Interviewer: A tyrosine sits amid the helical site on our target, a SCAN box domain-containing protein from Takifugu rubripes, between a hydrophobic stretch and a pair of arginines. These are the sequences.

Target: WNTNNKCENRNWSYKQEKAFVALSPSEKLSYQCVKAAVLKAYELIPEHYRQRFRTWKKTEKQTHVDVARELISLCNRWCTAVGVKTFQELFDLVVLEQFKNIVPERIATYINEHQIKTAAQAAVLADEFVLTHKSFRDTSQRDYV

Starting minibinder, 63 residues: SEEAQREILKRAIYDLALEAFAEQPHDEDDLDDIAEIFSREFGMSKETILEIIRAAKEAIARQ

Co-folded model of the target and the binder:
């Protein structure tokens, strides 16, 4: 596939189309489930870069210039993976990150499931979560036991 | 059916890579990181995944 990718890419796509047509109805339903799993794996990519950016530690072998270069690269990849194209989108990303950091993990998880882009949207979801999951606060056994 | 399951996974990775690369370009370092993440998630070789997502990138470039 390396040196022959042009020809093999066309053959690869044709081969994959024929393979998909040959699938049974249950295997096509499995494709929808696998597609959902792959979509979820794609969501790991921005988080991967964010974690590397936020937790980066200077090693003894790195100069401060090396560290700055790595942080710039990671931040750029994080923003690109999210799809940030404007200053406003960058502002929203940073505020949303901080919002998710200060809310309980269950609420942050709920927010992540809804693919929102701003803290204002996240706040609406968080308030709705509390209202519709009243047991989240009132019946937690771990609060005092 | 194990061979069919593997082909289904490859097709899903390819189809979604097409959607992702149509929205914005990714450089080769990004493709390497993506392939590493997907290799860990799906137990497929990093090289196989990299071939698939490169094919998607090239398909977008031809459009």

How do they meet?

Designer: Every structure and outcome here is computed, with no measured affinity behind it. The binder's first helix lies along target Y31, V34, K35 and V38 and reaches that tyrosine, Y42. Its second helix covers target A41, L44 and I45 and brings aspartates to target R52 and R77.

Interviewer: The starting design is our incumbent, the best so far. What does the binder swap F42K do?

Designer: It is expected to hurt badly. Binder F42, in the second helix, rests against target A37, V38 and A41. Lysine keeps A37 and V38 but loses A41. It also brings a charge to a nonpolar patch, which probably offers little in return for the water it displaces.

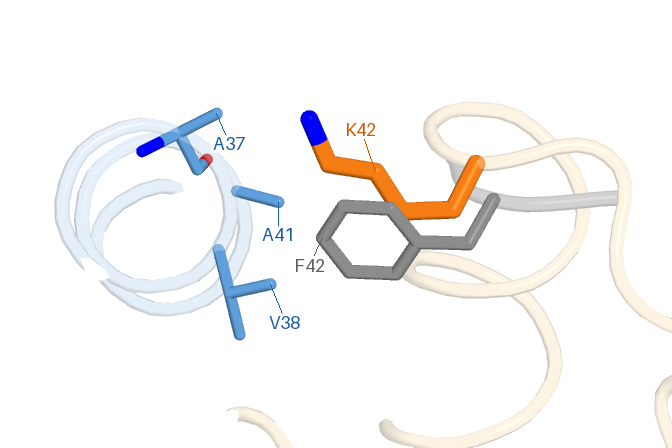
F42K beside target A37, V38 and A41, with the old side chain gray, the new one orange and target residues blue. Here and below, any dashes link polar atoms that lie close in one sampled model; only those that persist from model to model count as bonds in the text.

Interviewer: What about A12L, in the first helix?

Designer: The calculation disfavors it. The alanine nestles among target Y31, V34 and K35. Leucine reaches target V38 as well, but binder R11 loses its contact with target Y31, and binder D15 its hydrogen bond to that ring. The added bulk seems to come at its neighbors' expense.

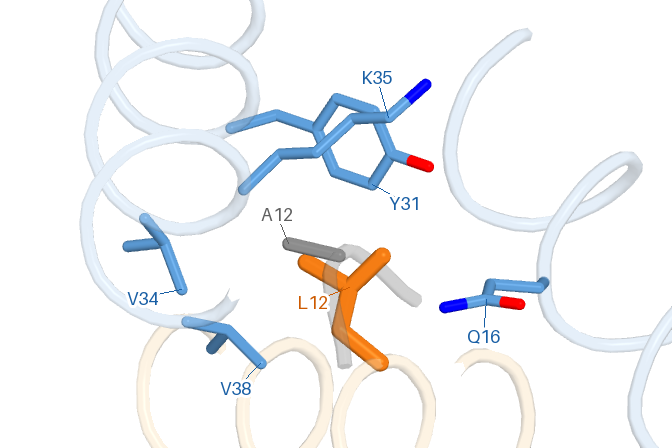
A12L with target Q16, Y31, V34, K35 and V38.

Interviewer: And A12S+F38L+E51A?

Designer: That variant is strongly disfavored. It cannot be placed reliably on the target, so only the old contacts are known. Serine puts a hydroxyl in the snug site of binder A12, leucine replaces a ring lying against target V38, A41 and Y42, and E51A trims a third-helix side chain that touches target W1. Any of these could contribute.

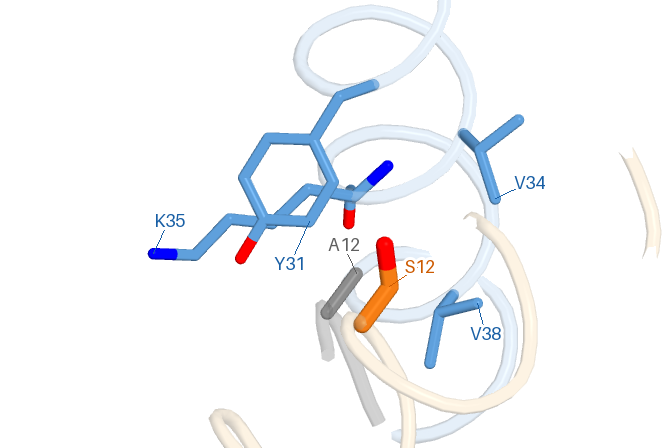
A12S with target Y31, V34, K35 and V38.

Interviewer: How does R11K+A12S+D29E fare?

Designer: It is expected to hurt a great deal, and its binding geometry is uncertain. In the incumbent, binder R11 forms a salt bridge with target E17 and a hydrogen bond to the backbone of target Q16, while binder D29 pairs with target R77. Their swaps preserve charge but alter reach. A12S is a suspect again, though this variant doesn't isolate it.

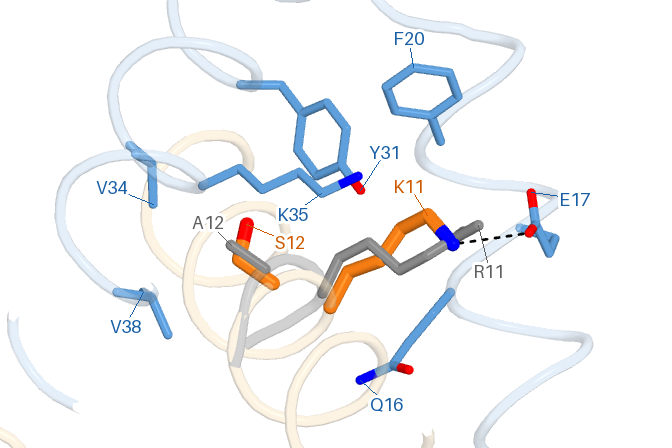
A12S and R11K near target Q16, E17, Y31, V34 and K35.

Interviewer: What happens with I8M?

Designer: The prediction is essentially unchanged, so the incumbent stays. Binder I8, in the first helix, touches target L23, Y31 and V34. Methionine keeps Y31 and otherwise meets target E27 and S30. A flexible nonpolar chain apparently finds a comparable resting place.

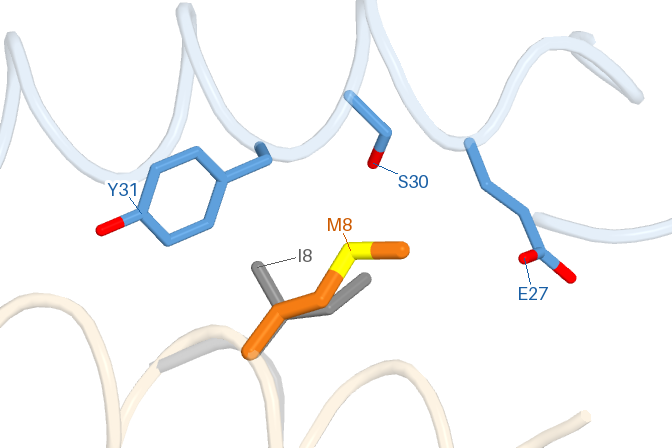
I8M with target E27, S30 and Y31, the old binder laid onto the new pose.

Interviewer: And Y14M+D33K+E58Y?

Designer: The calculation heavily disfavors it and yields no trustworthy arrangement. Binder D33 hydrogen-bonds to target Y49 and forms salt bridges with target R52 and R77, so a lysine there would plausibly be repelled. But the other swaps replace the binder Y14 ring against target W12 and the binder E58 carboxylate bonded to target N9, so charge reversal cannot take all the blame.

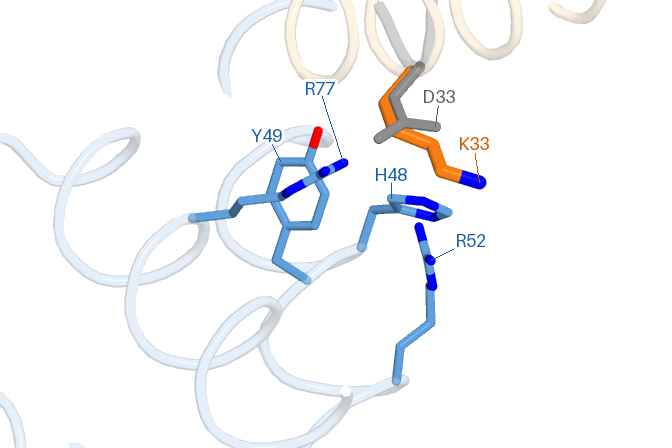
D33K with target H48, Y49, R52 and R77, the variant laid onto the earlier design's pose.

Interviewer: What about A20P+E23R+F42L?

Designer: It is expected to hurt. Leucine at 42 keeps target A37 and V38 but, like lysine, loses A41. Binder A20 and E23 only graze the target, though proline may strain the first helix. Binder E41 gains a salt bridge to target K40, while binder D29 loses its bridge to target R77. The separate effects are unresolved.

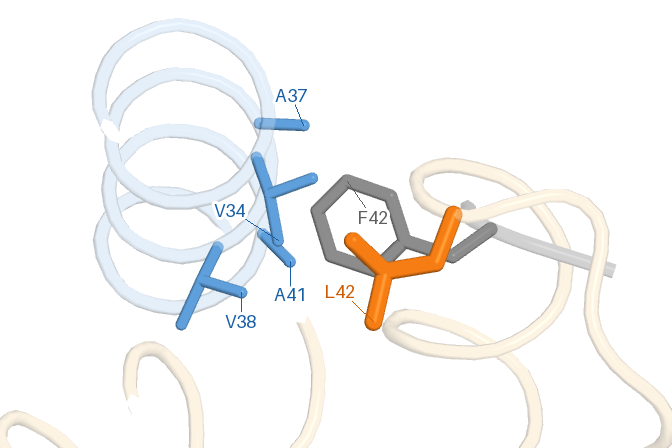
F42L with target V34, A37, V38 and A41.

Interviewer: How about A12L+Y14W+L16I?

Designer: This is disfavored by a wide margin, with no dependable model of the complex. A12L is already unfavorable alone. In addition, tryptophan enlarges the ring beside target W12, and isoleucine reshapes a side chain fitted against target K35, V38, L39 and Y42. Together they may keep the first helix from seating.

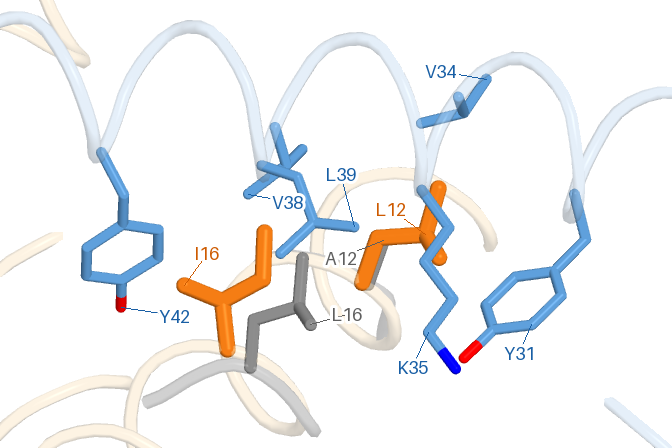
A12L and L16I with target Y31, V34, K35, V38, L39 and Y42, the variant laid onto the earlier design's pose.

Interviewer: What does I8M+A17N+E51K do?

Designer: The calculation goes against it. Methionine, neutral alone, stays by target Y31 and V34. Binder A17 hydrogen-bonds to target Y42 through its backbone, and asparagine also bonds to that tyrosine, but binder L16 loses contact with it. Lysine at 51 lets go of target W1. The cost probably involves A17N or E51K.

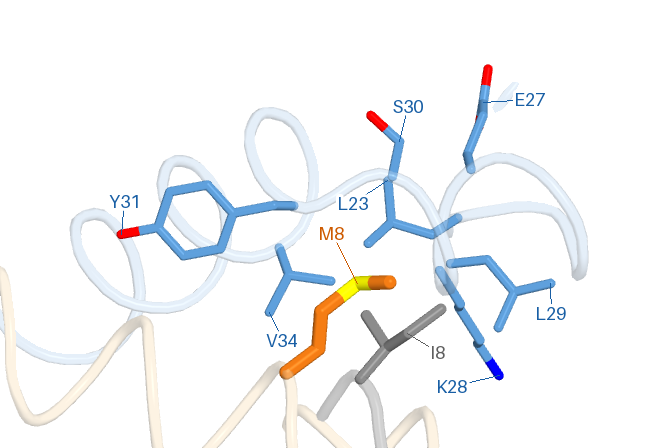
I8M among target L23, S30, Y31 and V34.

Interviewer: And I8V+Q24R+I37V?

Designer: It is expected to help, and all three swaps pass into a new incumbent. Valine at 8 keeps target Y31 and V34 and trades L23 for L29. Valine at 37 meets target L44, I45 and H48, just as isoleucine does. In the loop, arginine gives up glutamine's hydrogen bond to the backbone of target T80 and only brushes that residue. Smaller side chains may seat the helices more comfortably, but the contacts don't clearly explain the gain, and no single swap can claim it.

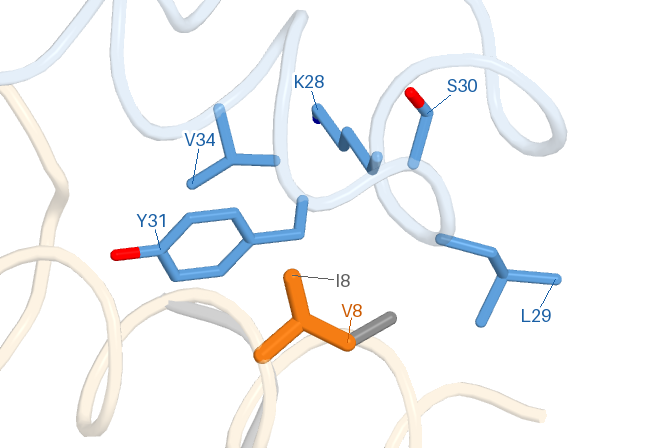
I8V with target L29, Y31 and V34, the old binder laid onto the new pose.

Interviewer: On that incumbent, what does F38A do?

Designer: It is strongly disfavored. Binder F38 reaches from the second helix to target V38, A41 and Y42, whereas alanine makes no lasting contact. Binder D15 also stops leaning on target Y31. Removing the ring likely leaves a hollow in the hydrophobic center of the interface.

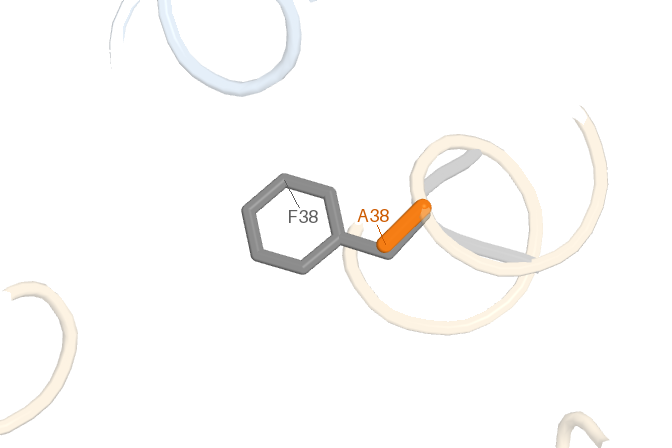
F38A, with the old binder laid onto the new pose.

Interviewer: What about A20Q?

Designer: The calculation favors it, so it joins the incumbent. Here alanine, late in the first helix, already touches target Y42, and glutamine does too. The longer chain may cover more of the ring while leaving its amide in water, although the unchanged partner leaves that unsettled.

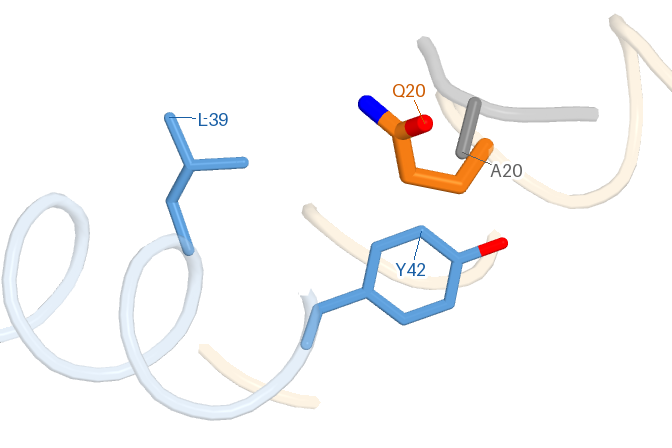
A20Q with target L39 and Y42.

Interviewer: How does I13M+L16W+R40W fare?

Designer: It is expected to hurt severely. Methionine at 13 barely reaches target V38, which isoleucine sits against. Tryptophan at 16 loses target K35, while tryptophan at 40 settles against target H48. The whole binder shifts, and its D27 and D29 lose their salt bridges to target R77. New contacts form, but the extra bulk seems to disrupt the overall fit.

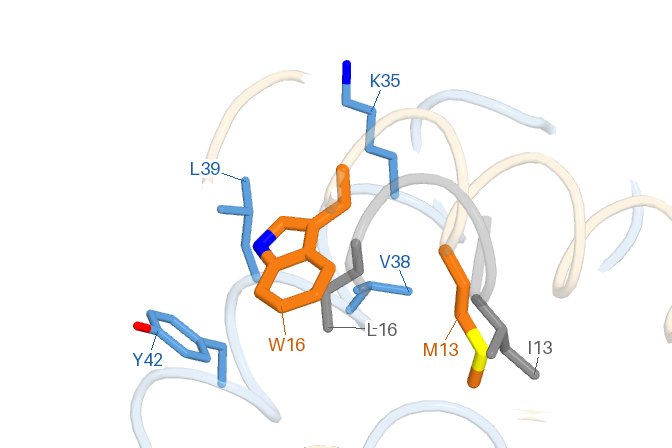
L16W and I13M with target K35, V38, L39 and Y42.

Interviewer: And L9I?

Designer: That swap is sharply disfavored. In the incumbent, L9 on the first helix touches target F20 and V34, and isoleucine keeps only V34. Binder Q5 also loses its hydrogen bond to the backbone of target P25, and binder L16 its contact with target K35. Leucine and isoleucine are the same size, so shape probably matters: isoleucine branches closer to the backbone.

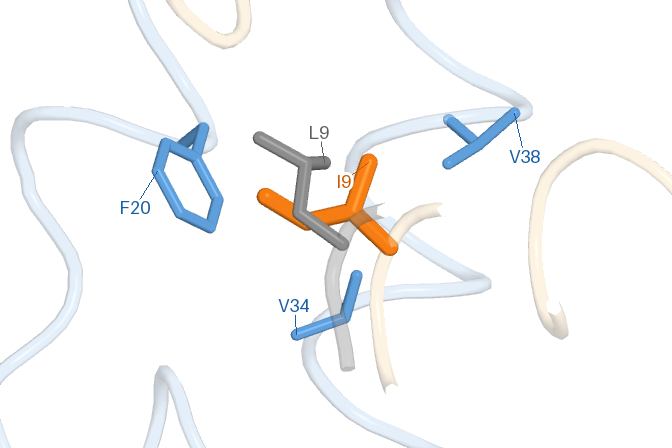
L9I with target F20, V34 and V38.

Interviewer: What happens with R11L?

Designer: It is expected to hurt. Leucine keeps arginine's contact with target Y31 and adds target Q16 and A19, and binder Y14 and D15 gain contacts too. However, binder Q5 comes away from target P25, K28 and L29. The gains midway along the helix apparently don't repay the loss near its start.

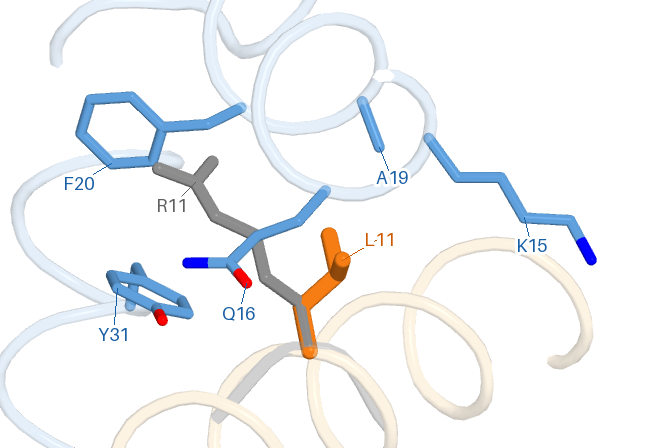
R11L with target Q16, A19 and Y31, the old binder laid onto the new pose.

Interviewer: What does A12L do on the present incumbent?

Designer: Here it is heavily disfavored. Leucine has the same partners as alanine, target Y31, V34 and K35, but the binder moves and its Q5 loses target P25, K28 and L29. In both backgrounds, making room for leucine appears to disturb contacts elsewhere.

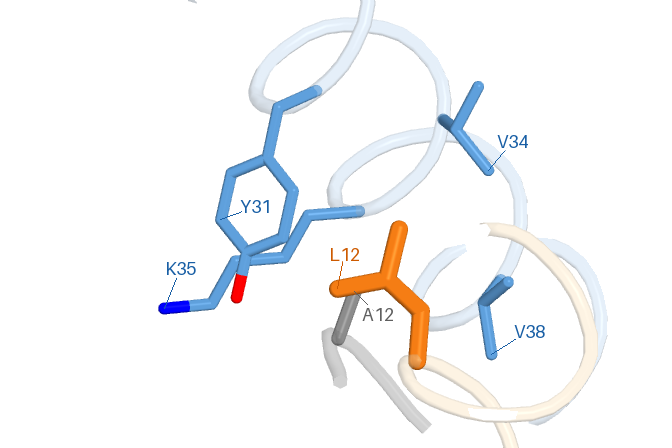
A12L with target Y31, V34, K35 and V38.

Interviewer: And L9F?

Designer: The calculation disfavors it, though less than L9I. Phenylalanine also keeps target V34 and loses F20, and again binder Q5 loses its bond to target P25 and binder L16 parts from target K35. Both replacements are hydrophobic, which suggests that leucine's particular shape is what suits this spot.

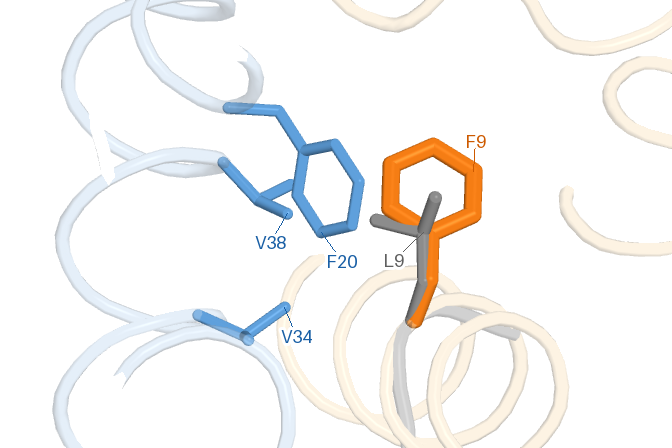
L9F with target F20, V34 and V38.

Interviewer: Which design comes out best overall?

Designer: The one carrying I8V+A20Q+Q24R+I37V. It is strongly favored over the start, and its interface is predicted with confidence.

Its sequence is: SEEAQREVLKRAIYDLALEQFAERPHDEDDLDDIAEVFSREFGMSKETILEIIRAAKEAIARQ

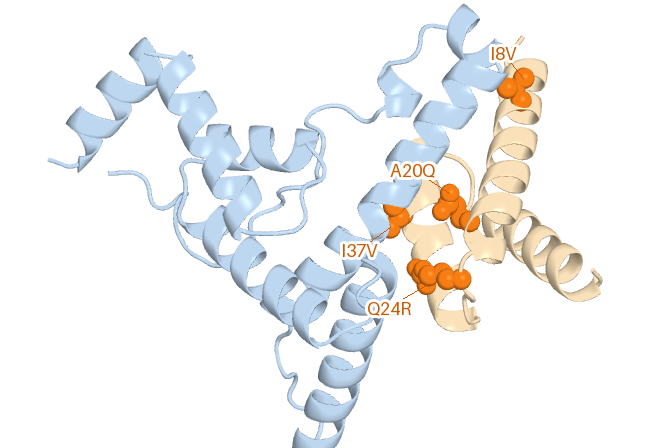
The final complex, with the target pale blue, the binder pale orange and side chains that differ from the start as orange spheres.

Interviewer: So what does this target want from a binder?

Designer: The predictions favor two helices with a closely fitted hydrophobic face. On the first, that means leucine at 9 against target F20 and V34, a small alanine at 12 beside target Y31, and probably leucine at 16. On the second, it means phenylalanines at 38 and 42 over target V38 and A41. Glutamine is preferred to alanine at 20, next to target Y42. Valines at 8 and 37 fit, though their support comes only jointly with Q24R.

Around that core, the favored model has binder Q5 bonded to the backbone of target P25, binder R11 and D15 against target Y31, and binder D27, D29, D30 and D33 facing the basic patch of target R52 and R77. The case for those aspartates rests on contacts and combined swaps.

The predictions argue against bulk at binder position 12, reshaping 9, leucine at 11, removing the ring at 38 and lysine at 42, and less directly against positive charge at 33. They favor preserving the fit along both helices over adding a local contact that disturbs it.